# Antibody Fv variants against a DUF3006 domain-containing protein

The target was a DUF3006 domain-containing protein from the Bacteroidota/Chlorobiota group.

Target sequence: MRLTDMEIGETYVATRSFHDDNGTLVLVGDHFTLEKIAPSGGTFAMAFEEETLYLDEERQSEIVEHVDRFLRLA

Starting Fv, numbered sequentially along each chain: VH: EVQLVQSGAEVKKPGSSVKVSCKASGYTFTYDVVSWVRQAPGQGLEWMGEIITYYGSAYYAQKFQGRVTITADESTSTAYMELSSLRSEDTAVYYCARLRGNLHAFMYWGQGTLVTVSS VL: NFMLTQPHSVSESPGKTVTISCTRSSGSIISSYVQWYQQRPGSAPTTVIYRDSNRPSGVPDRFSGSIDSSSNSASLTISGLKTEDEADYYCQSYDFSAEEWVFGGGTKLTVL

The predicted pose of the binder on its target:
């Protein structure tokens, strides 16, 4: 499941820990309600109610291409 | 109000198992994370593991891997921790705690359950 | 795996200020947030600081948390000490590589 397949308005729960491109730490059990996906060049600004995560297509390629390994639909 | 109520104190023999319950009230038991933390007499806090209650996904401290099992029952809003092959060193107060995920903090704690392992 | 090292005990007089340190043994203290818990005798812990410096509702503003990246440590500062602050204090942080929560060894605060 690619990052862009995530559904606006849905809540996701982290099942693996990771850092976003800015060093923001996400821990298992953190939850995120998706408001907007904003691509800019090779980076996605994932605007959640809780905070915005920045994921780069190259530097976070595993997350971008396989988001279901990191975030599950609640 | 949020409450976590644990099962009562237990006295166990070496080599046996104990299962401690932690019942939540005053909130939805959906995608919350319940952690288990123990404290030996006069000692510090030691994290044992946690469960994402909605998924039943459990995560364990390496020290307890293979001896601890953490489960949850959504229908009763109850989490469980089972510790097997008990030894005298496992004598401790066992706490459940609710992790408020995005705060990265154990914001609510159960009252604790004393487990005594003695011959 | 890292450890969080705290002094075993600290003491100070009512009305004064105390600082409790929490030093991370390996990896950077800023790689995850630091929490602080207060535990009174016979009671479960309660959160006094989360995400380095934030106070839960109901925690007095005389409790503050800070990070010093140059010493790889966190600090809990309690000003205007009251006798009710006499308790054990634990820092906590997440070990990303081990995927485990880590508690400091705890500090007994005595208010004399």
């Amino acid at each position: 499941m690619r990052l862009t397949d995530m559904e606006i308005g849905e809540t996701y729960v982290a099942t693996r820990s990771f850092h976003d491109d800015n060093g923001t730490l996400v821990l298992v059990g953190d939850h995120f309600t998706l408001e907007k996906i904003a691509p800019s060049g090779g980076t996605f600004a994932m605007a959640f109610e809780e905070e915005t995560l920045y994921l780069d297509e190259e530097r976070q390629s595993e997350i971008v291409e396989h988001v279901d390994r990191f975030l599950r639909l609640a | 109000e949020v409450q976590l109520v644990q099962s009562g104190a237990e006295v166990k023999k070496p080599g046996s198992s104990v299962k401690v319950s932690c019942k939540a009230s005053g909130y939805t038991f959906t995608y919350d994370v319940v952690s288990w933390v123990r404290q030996a007499p006069g000692q510090g806090l030691e994290w044992m593991g946690e469960i994402i209650t909605y998924y039943g996904s459990a995560y364990y401290a390496q020290k307890f891997q293979g001896r601890v099992t953490i489960t949850a029952d959504e229908s009763t809003s109850t989490a469980y921790m089972e510790l097997s092959s008990l030894r005298s060193e496992d004598t401790a107060v066992y706490y459940c705690a609710r992790l408020r995920g995005n705060l990265h903090a154990f914001m609510y704690w159960g009252q604790g359950t004393l487990v005594t392992v003695s011959s | 795996n890292f450890m969080l090292t705290q002094p075993h005990s600290v003491s100070e007089s009512p009305g004064k200020t105390v600082t409790i340190s929490c030093t991370r043994s390996s990896g950077s203290i800023i790689s995850s947030y630091v929490q602080w818990y207060q535990q009174r005798p016979g009671s479960a812990p309660t959160t006094v600081i989360y995400r380095d410096s934030n106070r839960p509702s109901g925690v007095p503003d005389r409790f503050s948390g800070s990070i010093d990246s140059s010493s790889n440590s966190a600090s809990l500062t309690i000003s205007g000490l009251k006798t009710e602050d006499e308790a054990d204090y634990y820092c906590q942080s997440y070990d990303f590589s081990a995927e485990e929560w880590v508690f400091g060894g705890g500090t007994k605060l005595t208010v004399l």

Nothing was tested at the bench; all structures and effects on binding are a model's predictions.

## 1. VL position 96

Swapping F to L at VL position 96 raised predicted affinity sharply. Both side chains lay against target S17, F18, H19 and L25, so the contacts alone did not explain the gain. The smaller, more flexible leucine may have fitted this patch more comfortably than a rigid ring. This CDR-L3 swap was kept.

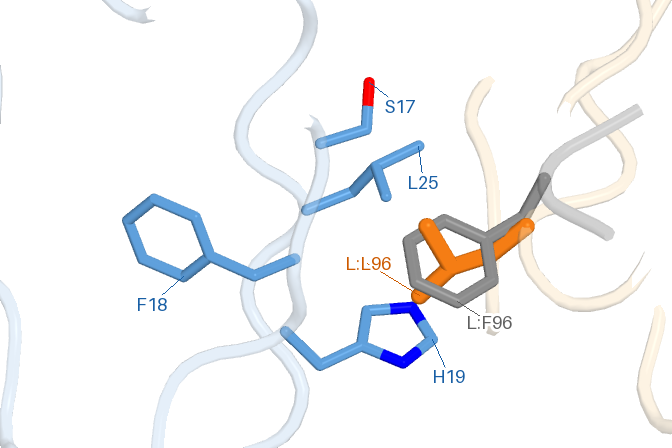
F (gray) to L (orange) at VL position 96, with target S17, F18, H19 and L25 in blue. Here and below, any dashes link polar atoms that lie close in one sampled model; the description keeps to bonds found in a majority of the models.

## 2. VL positions 32 and 94

With S to R at VL position 32 and Y to L at VL position 94, predicted affinity fell steeply. VL Y94 had covered target S17, L25 and L27, while VL S32 had grazed L25. The variant could not be placed reliably, so lost aromatic packing and crowding by arginine remained only possible causes. Neither swap was kept.

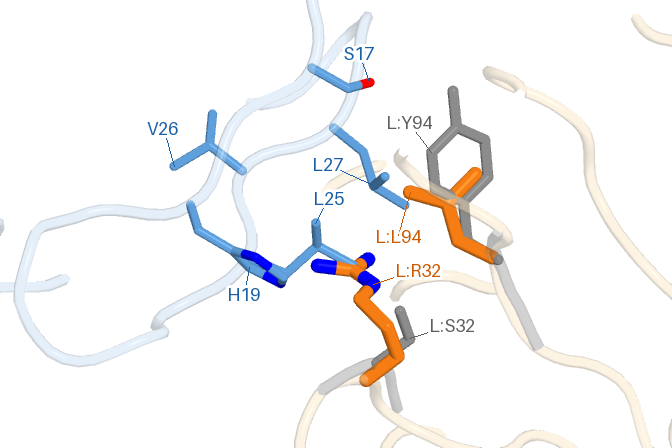
S to R at VL position 32 and Y to L at 94, overlaid on the earlier pose, with target S17, L25 and L27.

## 3. VH position 102

N to S at VH position 102 was strongly disfavored by the calculation and was discarded. The CDR-H3 asparagine had packed against target D30 and H31, hydrogen-bonding to D30 through its own backbone and to both the backbone and side chain of H31. Serine only brushed D30, probably being too short to sustain this network. A new salt bridge between VL E99 and target R16 did not compensate.

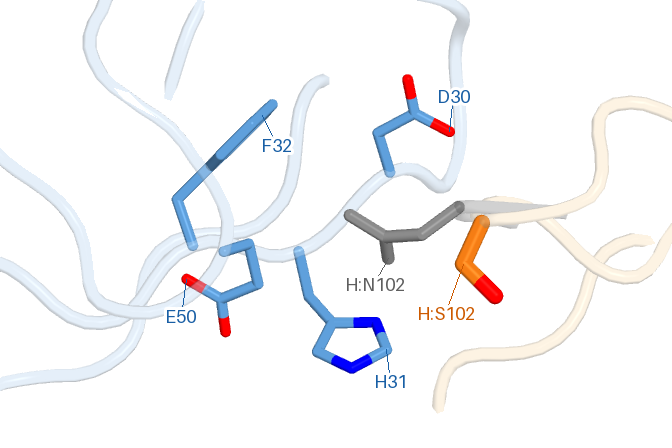
N to S at VH position 102, with target D30 and H31.

## 4. VH positions 52 and 54

I to L at VH position 52, with Y to I at VH position 54, increased predicted affinity. Leucine retained the contacts with target T15 and V28 and also reached V13, whereas position 54 made no consistent contact before or after. Broader hydrophobic packing by CDR-H2 was a plausible cause, although the swaps were not separated. Both were carried forward.

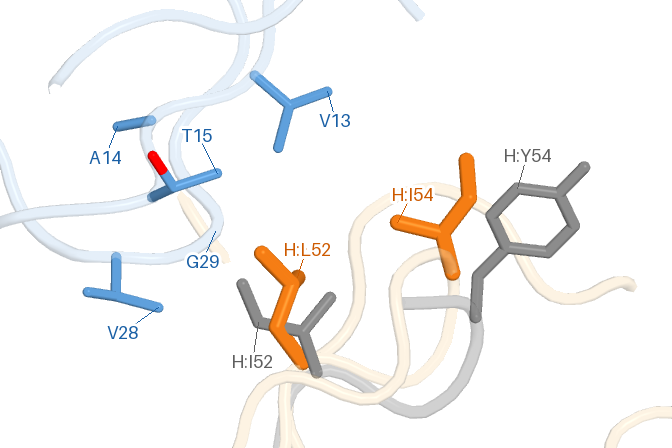
I to L at VH position 52 and Y to I at 54, with target V13, T15 and V28.

## 5. VH position 31 and VL position 31

Y to A at VH position 31 and S to K at VL position 31 were together predicted to be neutral, and were not kept. The tyrosine had spanned target T11, V13, H31 and A74; alanine scarcely reached H31, and VH N102 lost a hydrogen bond to that residue. Lysine preserved the backbone hydrogen bond to target H19 and added packing there, while VH I54 met target A74. These gains may have offset the losses.

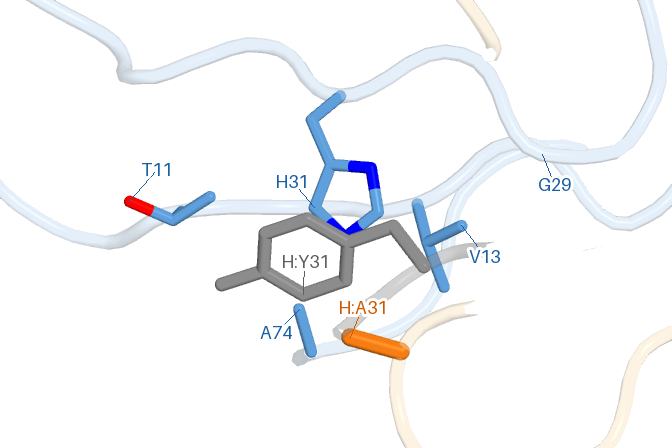
Y to A at VH position 31, with target T11, V13, H31 and A74.

## 6. VH positions 55 and 101

A variant with Y to E at VH position 55 and G to N at VH position 101 was predicted to bind worse than the best design so far. Glutamate formed a salt bridge with target R72 but gave up V13 and the hydrogen bond to the L73 backbone. Asparagine bonded to the target G29 backbone and leaned on H31. Elsewhere, contacts with target T11, V13 and S17 were lost, apparently outweighing the new polar interactions. The pair was dropped.

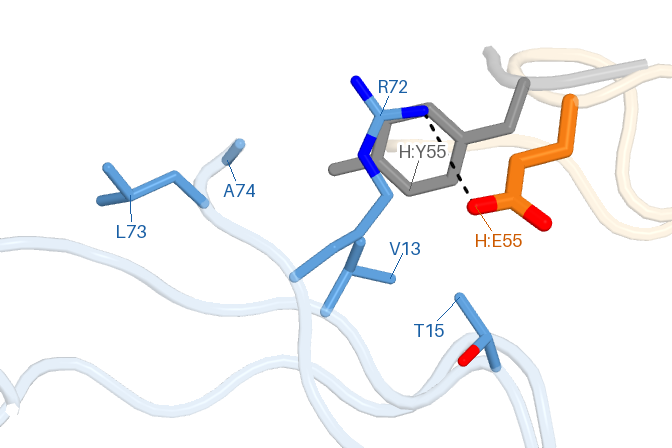
Y to E at VH position 55, with target V13, T15, R72 and L73.

## 7. VH positions 55 and 102

After Y to Q at VH position 55 and N to Y at VH position 102, predicted affinity decreased greatly, and neither swap was retained. Glutamine held only target T15, losing V13, R72 and L73. The new tyrosine rested on target E50, abandoning the hydrogen bonds to D30 and H31. Step 3 suggested that losing this network accounted for at least part of the decline.

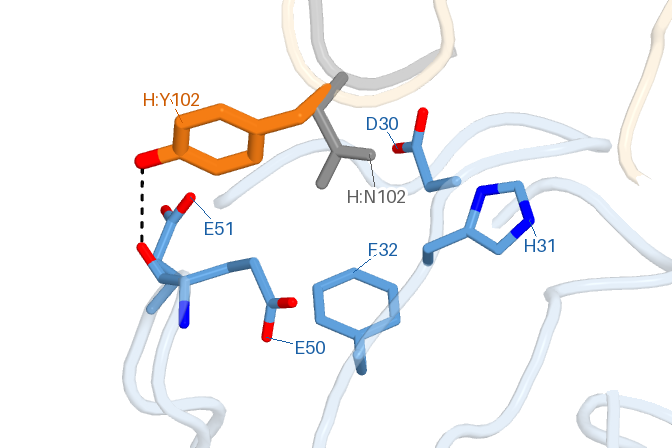
N to Y at VH position 102, with target D30, H31 and E50.

## 8. VH positions 52 and 55

L to N at VH position 52, with Y to F at VH position 55, was predicted to be highly deleterious. Leucine's packing against target V13, T15 and V28 gave way to glancing contacts, suggesting that an amide suited this largely nonpolar patch poorly. Phenylalanine preserved the ring contacts but lacked the hydroxyl to bond with the target L73 backbone. The variant was set aside.

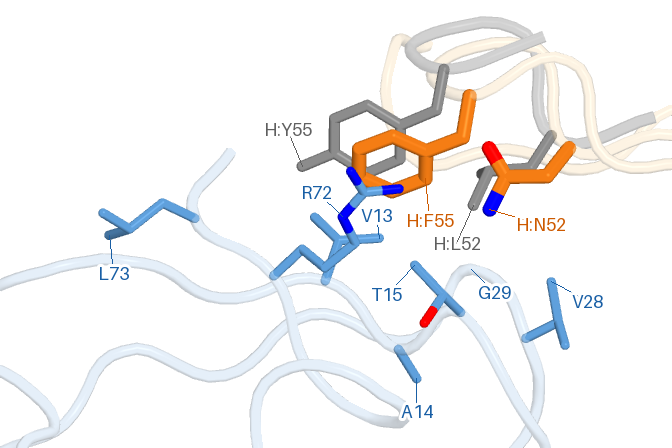
L to N at VH position 52 and Y to F at 55, with target V13, T15, V28 and R72.

## 9. VH positions 31 and 52

Y to A at VH position 31 and L to K at VH position 52 made predicted affinity fall sharply, and were discarded. Alanine only skimmed target V13 and G29, and lysine kept V28 alone. VH Y55 and Y59 also lost hydrogen bonds to the target backbone. Since the alanine had been tolerated alongside another swap in step 5, a charge beside the target valines was the likelier cause.

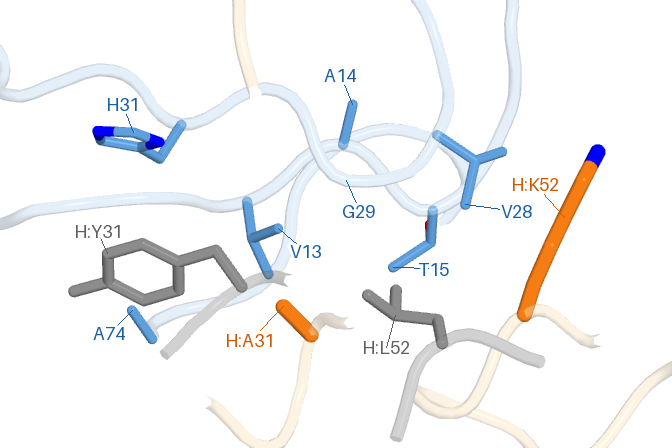
Y to A at VH position 31 and L to K at 52, with target V13, T15, V28 and H31.

## 10. VH positions 55 and 57

Y to F at VH position 55, with S to I at VH position 57, was favored by the calculation. Phenylalanine stayed against target V13, T15 and R72 without the hydrogen bond to L73. Isoleucine reached target T15, where serine had made no lasting contact, and VH I54 gained target A74. The enlarged nonpolar surface may have more than repaid the lost bond. Both swaps were kept.

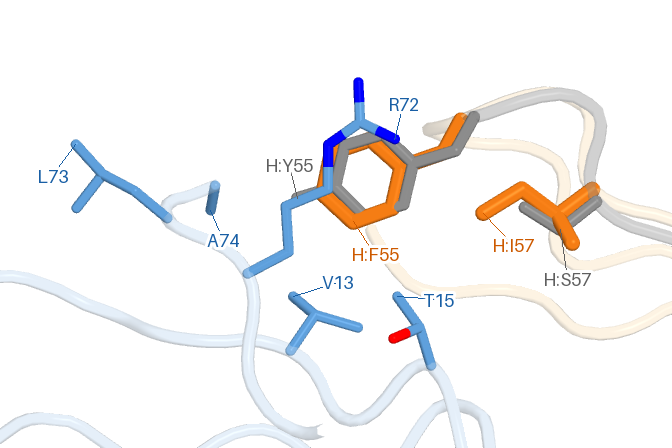
Y to F at VH position 55 and S to I at 57, with target V13, T15, R72 and A74.

## 11. VH position 52 and VL position 31

With L to P at VH position 52 and S to T at VL position 31, predicted affinity decreased. Threonine preserved the backbone bond to target H19. Proline kept target V28 but lost V13 and T15, and VH I57 also left T15. Its short, constrained ring may have disturbed CDR-H2 packing. Neither swap was retained.

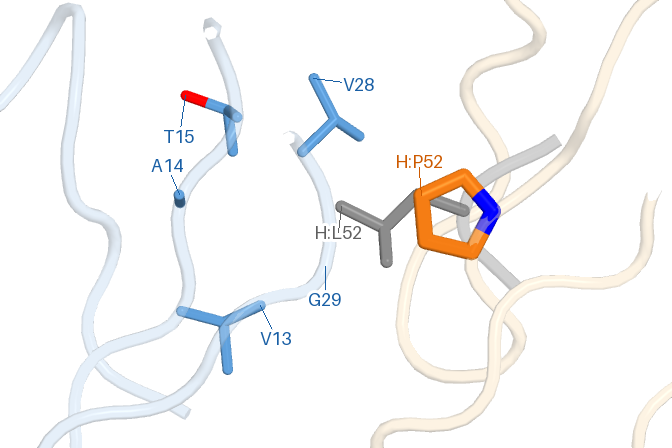
L to P at VH position 52, with target V13, T15 and V28.

## 12. VH position 100 and VL position 30

R to D at VH position 100 and I to V at VL position 30 left predicted affinity essentially unchanged. Neither position engaged the target consistently before or after, which probably explained why even a charge reversal was tolerated. The best design so far stood.

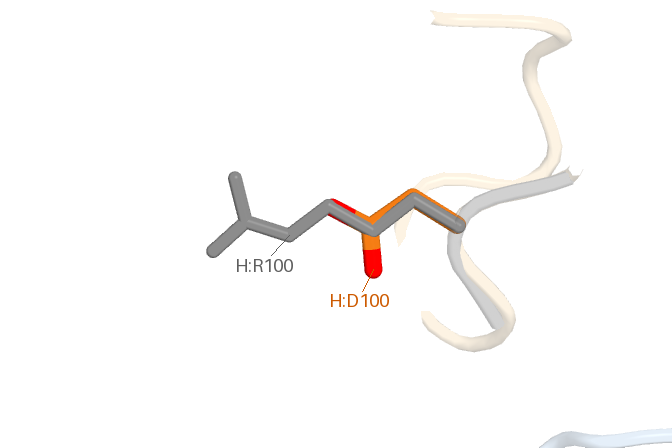
R to D at VH position 100, with no target residue near enough to draw.

## 13. VH positions 29 and 104

F to W at VH position 29, with H to P at VH position 104, was disfavored by the calculation and dropped. Position 29 stayed clear of the target. Histidine had lain against target L25 and L27 and hydrogen-bonded to D30; proline did neither, and VL L96 also lost L25. These losses probably outweighed a new salt bridge from VL E99 to target R16.

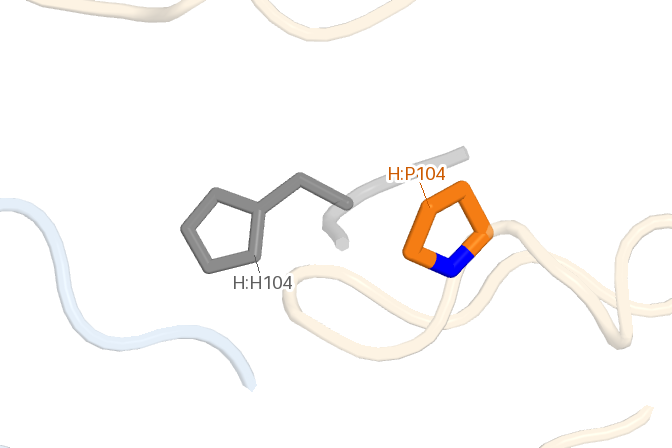
H to P at VH position 104, with the earlier binder overlaid on the new pose and no target residue near enough to draw.

## 14. VH positions 29 and 101

F to L at VH position 29 and G to I at VH position 101 were jointly predicted to be deleterious, and were not kept. Position 29 again made no stable contact. Glycine had lightly touched target G29 and D30, whereas isoleucine pressed on H31. VH Y31 lost target V13 and A74, and VH V33 lost V28, suggesting that the added bulk displaced CDR-H1.

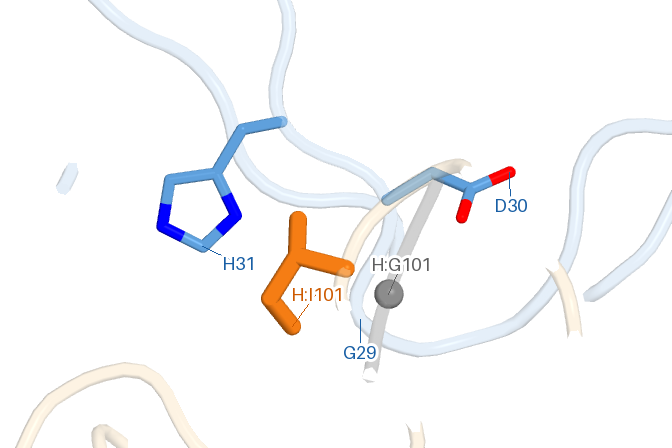
G to I at VH position 101, with target G29, D30 and H31.

## 15. VH position 104

The single swap of H to Y at VH position 104 decreased predicted affinity and was discarded. Tyrosine still contacted target L27 and hydrogen-bonded to D30, and it added a bond to the L25 backbone. However, neither it nor VL L96 now packed against L25, and VH Y31 lost target A74. The larger ring may have gained its bond at the expense of fit.

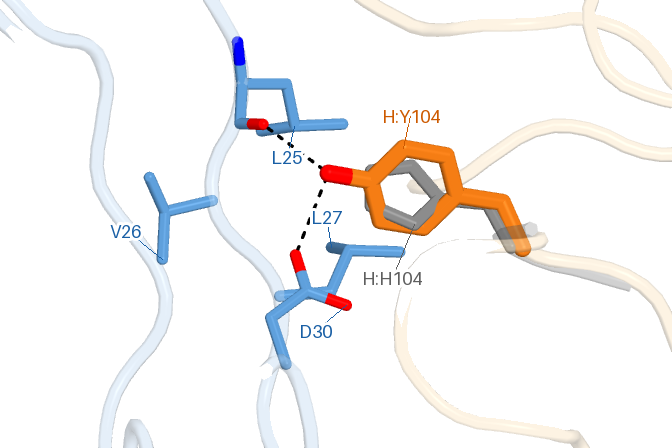
H to Y at VH position 104, with target L25, L27 and D30.

## 16. VH positions 55 and 101

Combining F to W at VH position 55 with G to R at VH position 101 gave a variant predicted to bind worse, which was not kept. Tryptophan added target L73, and arginine packed and hydrogen-bonded with target H31. Yet VH Y31 and V33 lost the same contacts as in step 14. All three replacements of VH G101 accompanied a decline, hinting at limited room, although none was tested alone.

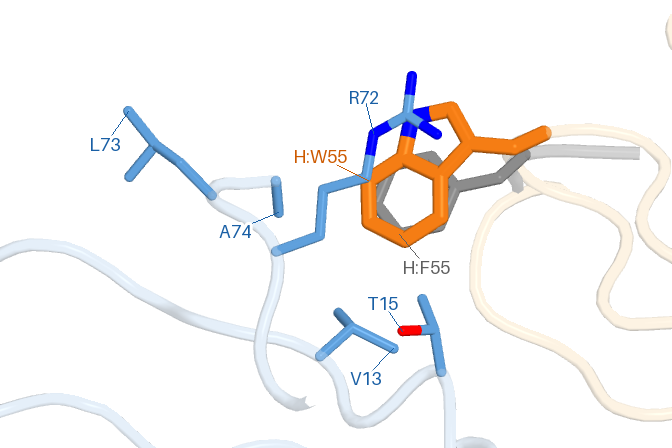
F to W at VH position 55, with target V13, T15, R72 and L73.

## Final design and what the predictions favor

The best design overall came from step 10 and was predicted to bind far better than the start. It carried VL L96 and VH L52, I54, F55 and I57.

Final sequence: VH: EVQLVQSGAEVKKPGSSVKVSCKASGYTFTYDVVSWVRQAPGQGLEWMGEILTIFGIAYYAQKFQGRVTITADESTSTAYMELSSLRSEDTAVYYCARLRGNLHAFMYWGQGTLVTVSS VL: NFMLTQPHSVSESPGKTVTISCTRSSGSIISSYVQWYQQRPGSAPTTVIYRDSNRPSGVPDRFSGSIDSSSNSASLTISGLKTEDEADYYCQSYDLSAEEWVFGGGTKLTVL

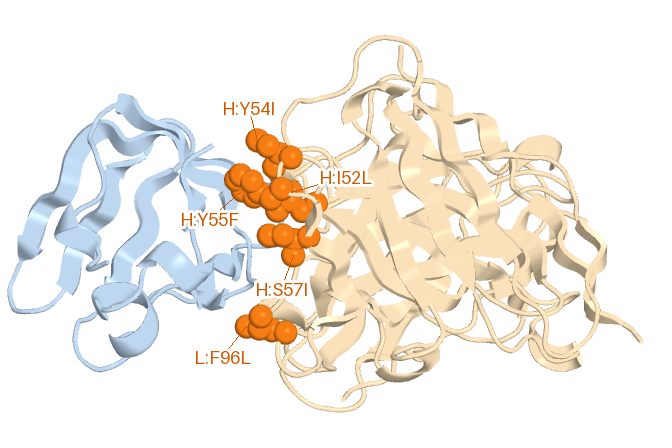
The final complex, with the target pale blue, the binder pale orange and side chains differing from the start as orange spheres.

The predictions favored a nonpolar CDR-H2 surface over target V13, T15, V28 and A74: leucine at VH 52, phenylalanine at 55 and isoleucines at 54 and 57, all introduced in pairs. At target D30 and H31 they favored closely fitted polar residues, above all VH N102, with VH H104 bridging to target L25 and L27. Over target S17, F18, H19 and L25, leucine at VL 96 was much preferred to phenylalanine. VL Y94 and W101 and VH Y31 and Y59 supplied further aromatic contacts, though their individual contributions were not isolated.

The calculations argued against replacing VH N102 or H104 with the residues tried. Paired swaps also suggested avoiding polar residues or proline at VH 52, glutamate or glutamine at VH 55, anything larger than glycine at VH 101, and VL R32 combined with L94. New hydrogen bonds or salt bridges did not raise predicted affinity when existing packing was lost.